Mutating a minibinder against a Legionella 8-oxo-dGTP diphosphatase

The target is 8-oxo-dGTP diphosphatase from Legionella, possibly a single domain of it: MRVVVALIFNAAGEVLIARRPLEKSHGGLWEFPGGKVEAGESDEAACVREIREEVGLQVLETEFLGSVNHQYGSFSVNLQVFRVTRFKGVAQRLENQPELLWVSPSKLDAFTFPEANHAVMRLCPELLAADILK

The starting binder, which serves as the first template, is: MKTKEEELKEVMEAFGNYVETMAKTLLSTLEEVKEAKKNGDKEEAEELKQELILEVKNFQKVVSSLIEKMVRMVKALN

This is the structural model for those sequences.
Amino acid sequence: MRVVVALIFNAAGEVLIARRPLEKSHGGLWEFPGGKVEAGESDEAACVREIREEVGLQVLETEFLGSVNHQYGSFSVNLQVFRVTRFKGVAQRLENQPELLWVSPSKLDAFTFPEANHAVMRLCPELLAADILK
Amino acid sequence: MKTKEEELKEVMEAFGNYVETMAKTLLSTLEEVKEAKKNGDKEEAEELKQELILEVKNFQKVVSSLIEKMVRMVKALN
């Protein structure tokens, strides 16, 4: 399954994270905005679309950081990771997210993320700079 | 398994990519300031200028942290 993951940074260098709905699998864990790439859609187009749909931001620029393959038993996910540093609008909870936060990279270790997100974070200079990876 | 040299190379490459991308972002914000001034929108121009200042300060912070990390990694080589 091919998905996009968006690491969205505001001017102060904080990254946008969302809490998974409690009723879903892995409820209560944190995640970065993103979703499935649709048929006939480029990874960048999927990234822009998912950010608009989930948090209502108009993306002006993206940078592809790389891909992460993660195996969940018999099921695998290919994560296409983008950095987003230019956008318009105010982030909103448009898809029933319990919480949506801007967080300094240095404080991300206070939040629990799915295992695949550690490899996602290693692709990102701002998160490498925060030295929160083991 | 990655060697210490391979890990350092990856951080050095991430640093170079970050500088290149952020230089483009800073220039884009500067162009927005210039456009707002051209259109006579003084409030927007001031808001964008303050955004640019924050972007430059964050750029300095990330660059300094990555440099410090690279120094530590060089010292850790055998």

All structures and outcomes here are computed rather than measured, and real binding may differ.

Is N58M, in the binder's second helix, harmful or helpful? Result: Very harmful, the prediction suggests. N58 rests against A12 in a target loop, and with methionine there the binder has no reliable modelled position. The longer side chain may not fit so close to the loop.

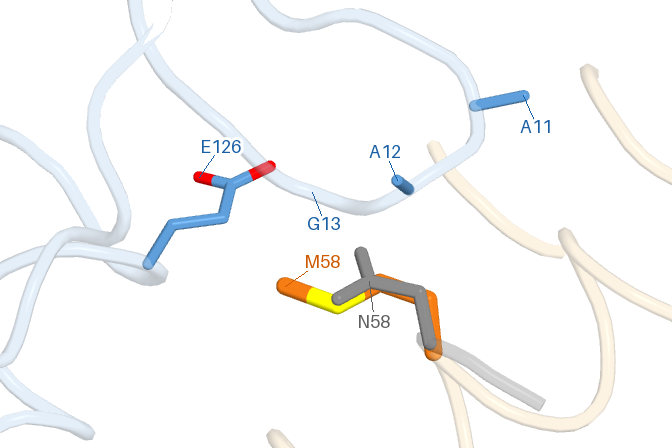
N58M near target A11, A12, G13 and E126, with the old side chain in gray, the new one in orange and target residues in blue. Here and below, any dashes link polar atoms that lie close in one sampled model; a bond that most other predictions lack is treated as absent in the text.

How is binding affected by T29R, in the binder's first helix? Result: It isn't, really, in the prediction. T29 hydrogen-bonds to target R86. Arginine lies against R86 instead, bringing like charges together, and binder E32 loses its salt bridge to target K88. The new contact may offset these costs, or they may simply be small.

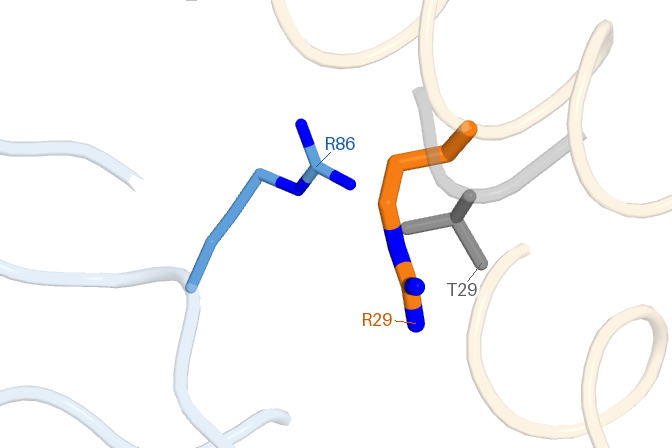
T29R beside target R86.

What's the likely effect of T29V? Result: Likely no real change in predicted binding. Valine resembles threonine in shape but lacks its hydroxyl, so it only grazes target R86. The bridge from binder E32 to target K88 disappears again. Neither this bridge nor the T29 hydrogen bond seems essential.

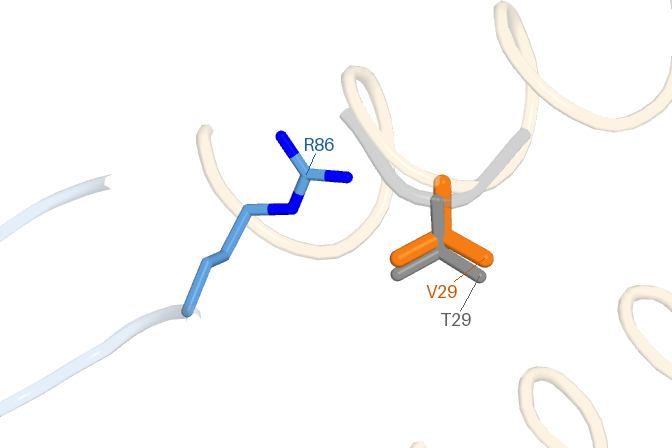
T29V beside target R86.

Are T25I, E51Y and N58Q together harmful or helpful? Result: Very harmful, by prediction, with no dependable placement of the binder. In the template, first-helix T25 hydrogen-bonds to target T85, while second-helix E51 touches target A11 and pairs with target R86. This candidate removes that hydroxyl and that charge, and lengthens residue 58 beside target A12. Any of these could be responsible.

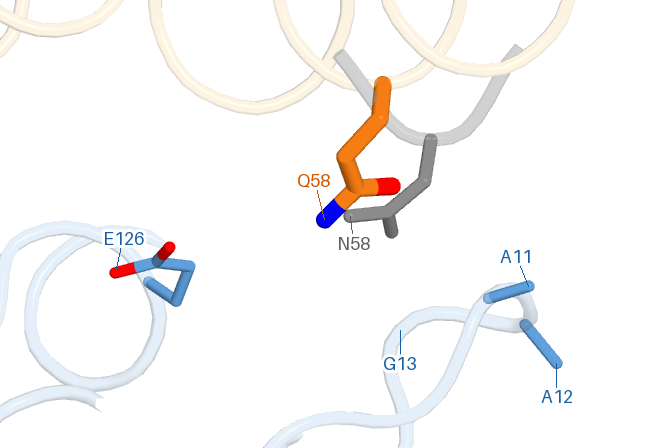
N58Q near target A11, A12, G13 and E126.

How is binding affected by V62E with R72Y, both in the second helix? Result: Very negatively, in the model, which cannot settle on an arrangement for the pair. Binder V62 sits against target E126, so glutamate there may be repelled. Tyrosine, meanwhile, cannot keep the salt bridge from binder R72 to target D131. The two costs cannot be separated.

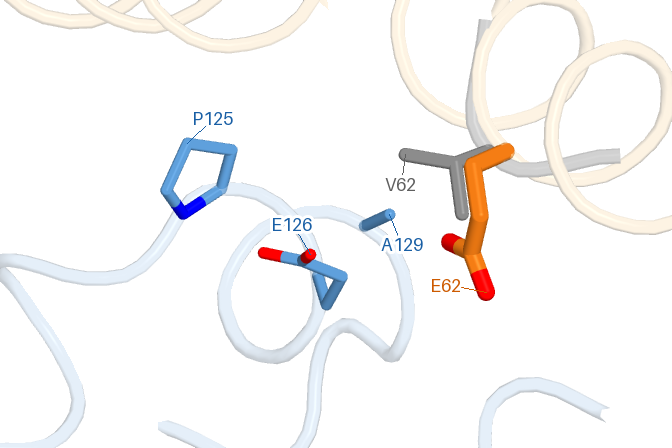
V62E, laid onto the template's pose, near target P125, E126 and A129.

What's the likely effect of V62N with K69L? Result: Likely a large loss in predicted binding, and the docking becomes uncertain. Asparagine puts a polar group where valine meets target E126, and leucine removes the charge that pairs second-helix K69 with target D131. Like the previous candidate, this one sacrifices both a nonpolar contact and a salt bridge, so either may matter.

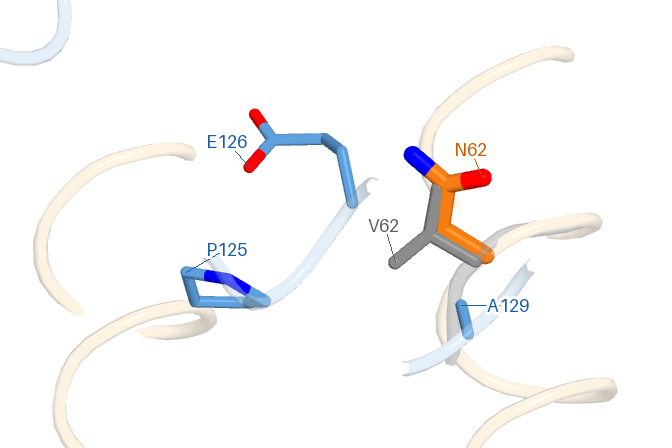
V62N, laid onto the template's pose, near target P125, E126 and A129.

Is the second-helix combination L54I, K61L and S65L harmful or helpful? Result: Very harmful, apparently, as the model finds no convincing complex. In the template, L54 touches target A11, S65 touches target A129, and K61 has no consistent partner. Leucine may crowd A129, or isoleucine's branching may fit poorly at A11. Making a surface more hydrophobic does not ensure that it fits.

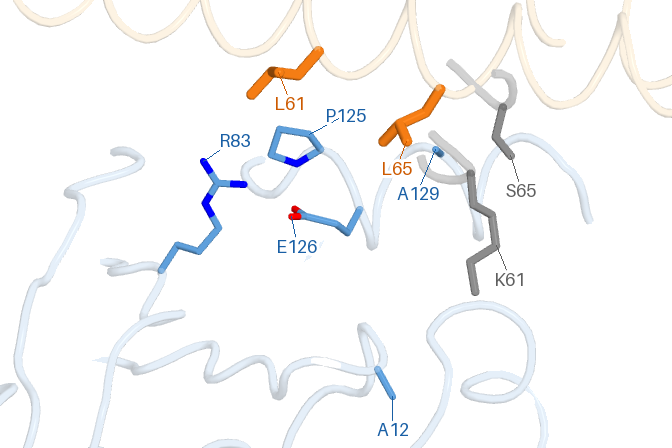
S65L and K61L near target A12, R83, P125, E126 and A129.

How is binding affected by E55R, in the second helix? Result: Very positively, the model predicts. E55 touches target A11 and forms a salt bridge with target R86. Arginine keeps the A11 contact and trades the bridge for a hydrogen bond to the backbone of target T85. Binder T25 also comes to rest against R86, while binder E32 loses its bridge to target K88.

Reversing a favorable charge looks costly, but arginine is long and can donate hydrogen bonds to backbone oxygens, which may seat the binder better against this loop. The candidate becomes the template.

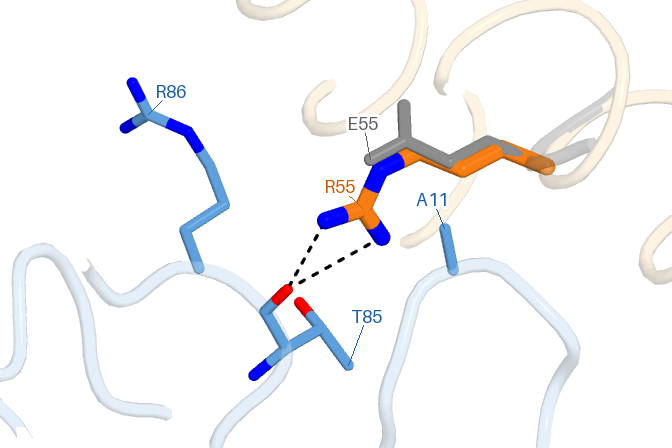
E55R near target A11, T85 and R86.

What's the likely effect of R55I with N58D? Result: Likely a large loss in modelled binding, with no trustworthy binding position. Isoleucine cannot reproduce the side-chain hydrogen bond from binder R55 to the target T85 backbone, and aspartate adds a charge beside target A12. This candidate alone cannot tell us which matters more.

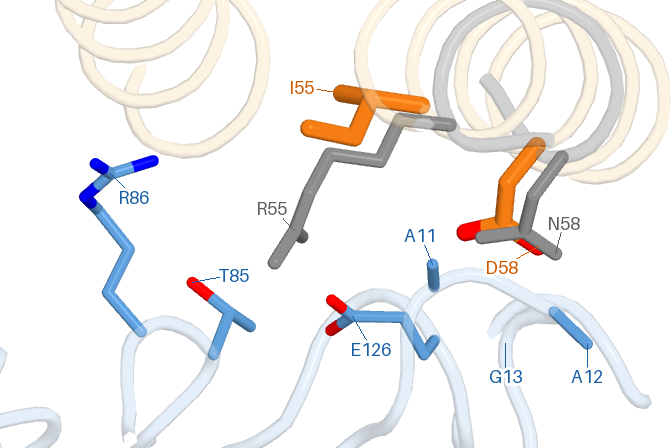
N58D and R55I near target A11, A12, G13, T85, R86 and E126.

Are L54Y and R55L together harmful or helpful? Result: Very harmful, in the prediction, which again leaves the binder's placement unresolved. Both original residues touch target A11. Tyrosine may be too bulky there, and leucine, like isoleucine, gives up the hydrogen bond to target T85. That shared loss points to the value of R55 without proving it.

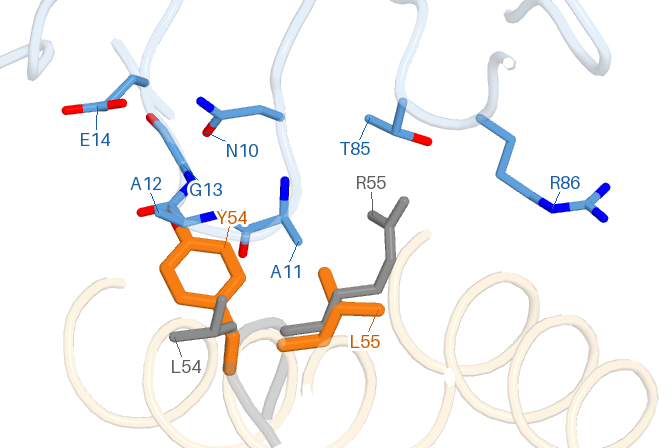
L54Y and R55L, laid onto the template's pose, near target N10, A11, A12, G13, E14, T85 and R86.

How is binding affected by A14L, S65G and E68K? Result: Positively, according to the model. In the first helix, A14 only brushes target P125 and L128, whereas leucine nestles against both and reaches target L123. In the second helix, glycine loosens the contact of residue 65 with target A129, and residue 68 has no lasting partner before or after.

Binder V11 and K69 also gain contact with target L128, and binder V62 with A129, while binder S28 loses contact with target R86. Fuller coverage of a hydrophobic patch is a plausible explanation, though no single mutation can take the credit. All three enter the template.

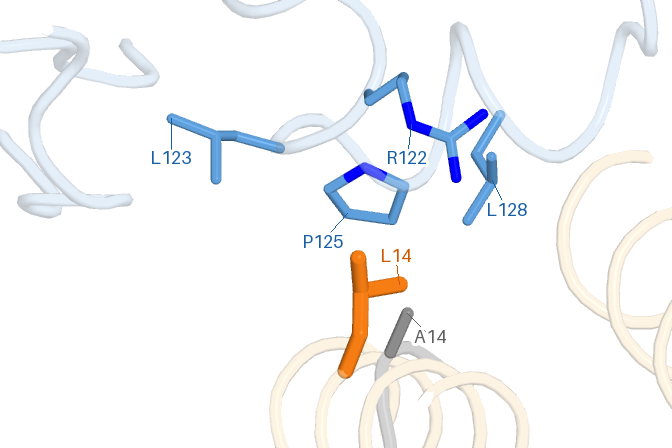
A14L near target R122, L123, P125 and L128.

What's the likely effect of M22A, L54A and N58R? Result: Likely a large loss in predicted binding. First-helix residue 22 loses its faint contact with target R83, while A54 still touches target A11. Binder N58 lies against target A12 and G13. Its replacement meets G13 and T85 and hydrogen-bonds to the target N10 backbone, but approaches the like-charged target R83.

Binder T25, R55 and V62 lose their respective contacts with target R86, A11 and A129. The long arginine may be disturbing the fit, although the two shortened side chains could contribute.

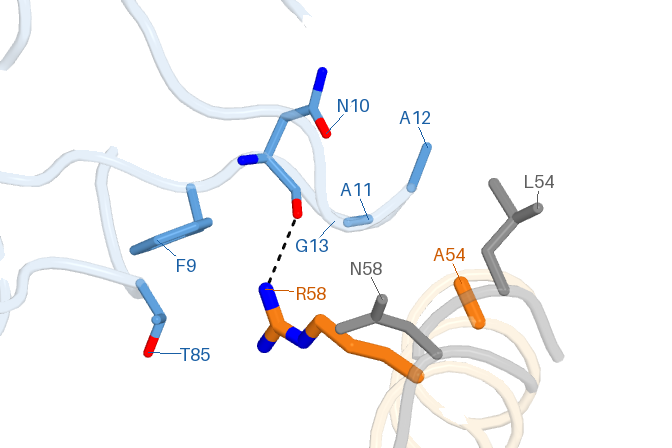
N58R and L54A near target F9, N10, A11, A12, G13 and T85.

Is N58D on its own harmful or helpful? Result: Neither, apparently, in the model. Aspartate is nearly the same size as asparagine and keeps the contacts with target A12 and G13, so a negative charge seems tolerated here. This makes R55I the likelier cause of the earlier paired loss, although the template has since changed. N58 stays.

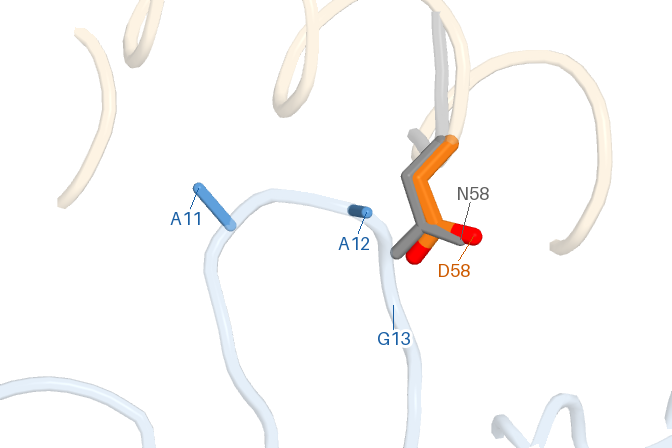
N58D near target A11, A12 and G13.

How is binding affected by M22R, N58H and L66G? Result: Very negatively, by prediction. Residue 22 goes from grazing target R83 to placing a like charge near it, while gaining a salt bridge to target E63 and a hydrogen bond to target T85. Histidine at 58 keeps target G13 but exchanges A12 for E126. Second-helix L66 covers target L128 and A129, whereas glycine hardly reaches A129.

Binder F15 now meets target P125, L128 and A129, but binder V11, T21 and T25 lose their respective contacts with target L128, E63 and R86. The new interactions seem unable to repay the lost packing, and glycine may also weaken the helix.

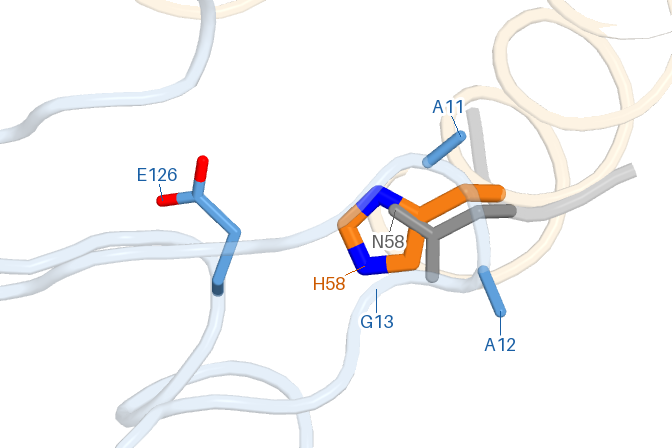
N58H near target A11, A12, G13 and E126.

What's the likely effect of L14D? Result: Likely a loss in predicted binding. Leucine covers target L123, P125 and L128, while aspartate only skims the last two. Binder V11 also loses target L128, and binder Y18 loses target R83. A short, charged side chain appears to suit this nonpolar patch poorly, and because it changes alone, it supports a role for L14 itself.

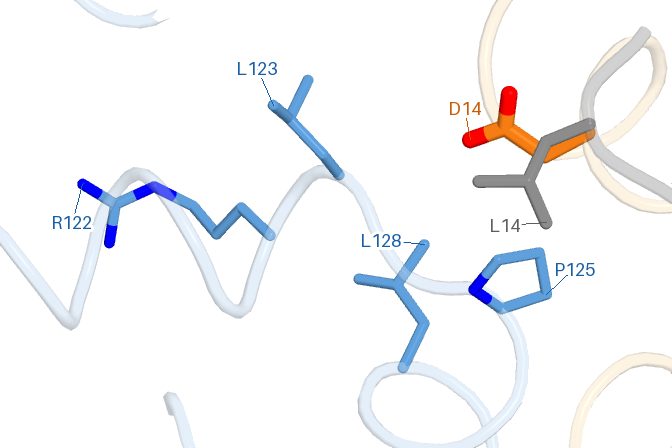
L14D near target R122, L123, P125 and L128.

Are Y18P, N58I and K69R together harmful or helpful? Result: Very harmful, the model suggests, and it offers no firm picture of the complex. First-helix Y18 spans target R83, P125 and E126. Proline removes that broad ring and tends to break helices, making it a natural suspect. However, branched isoleucine beside target A12 and G13, or arginine replacing lysine against target L128, could also hurt.

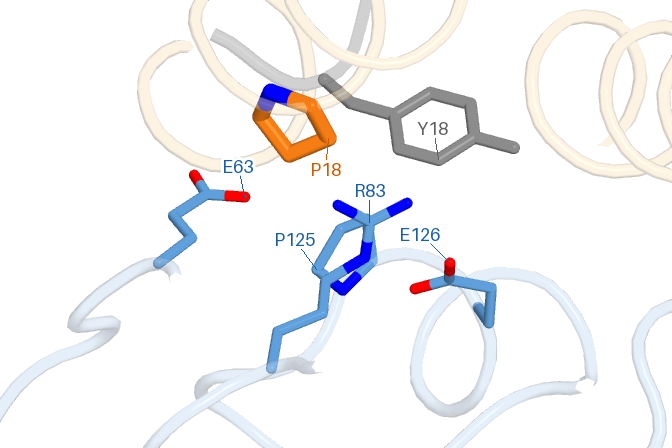
Y18P, laid onto the template's pose, near target E63, R83, P125 and E126.

How is binding affected by S28T with N58A? Result: Positively, in the prediction. First-helix residue 28 only brushes target R86, whether serine or threonine. At 58, alanine replaces close contact with target A12 and G13 by a light touch on A11, A12 and G13. The contacts do not explain the gain. Alanine may relieve crowding or stabilize the helix, but its effect is not isolated from S28T. Both mutations are kept.

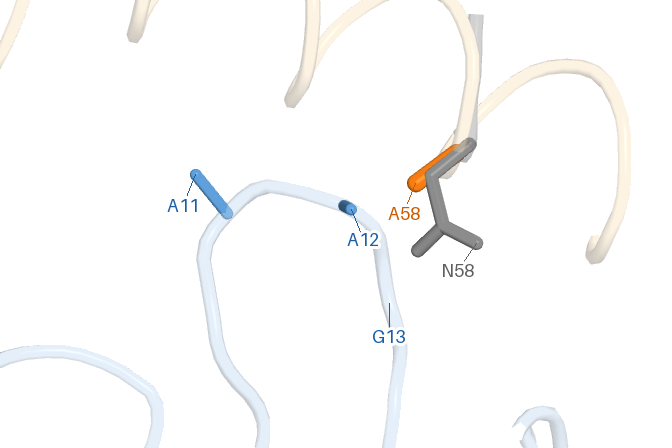
N58A near target A11, A12 and G13.

This last candidate is the best overall. It carries A14L, S28T, E55R, N58A, S65G and E68K, has a confidently modelled interface, and is predicted to bind far better than the starting design.

Its sequence is: MKTKEEELKEVMELFGNYVETMAKTLLTTLEEVKEAKKNGDKEEAEELKQELILRVKAFQKVVSGLIKKMVRMVKALN

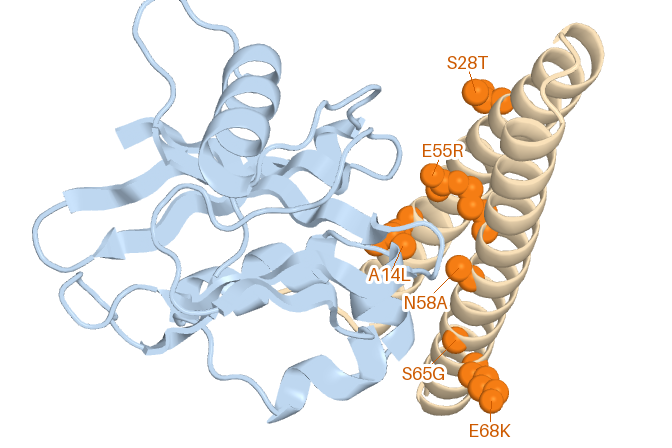
The final complex, with the target in pale blue, the binder in pale orange and the side chains that differ from the start as orange spheres.

The predictions favor nonpolar coverage of the target's helical patch around P125, L128 and A129, supplied by binder V11, L14, V62 and L66. Binder Y18 spans target P125 and R83, and T21 meets target E63. At the patch's edge, positively charged binder K69 and R72 pair with target D131. Of these positions, only 14 is tested alone, and it prefers leucine to aspartate.

At the target's loops, the predictions favor arginine at binder position 55, touching A11 and hydrogen-bonding to the T85 backbone. Binder L54 also meets A11, while T25 rests against target R86 and the acidic E32 pairs with it. Position 58, facing target A11 to G13, seems to need a small side chain such as alanine, asparagine or aspartate. Position 29 is forgiving.

The models argue against a negative charge at binder position 14 and against bulk or early branching at 58. On the weaker evidence of combined mutations, they also discourage proline at 18, nonpolar replacements for R55, polar residues at 62, glycine at 66, and removing the charges that face target D131.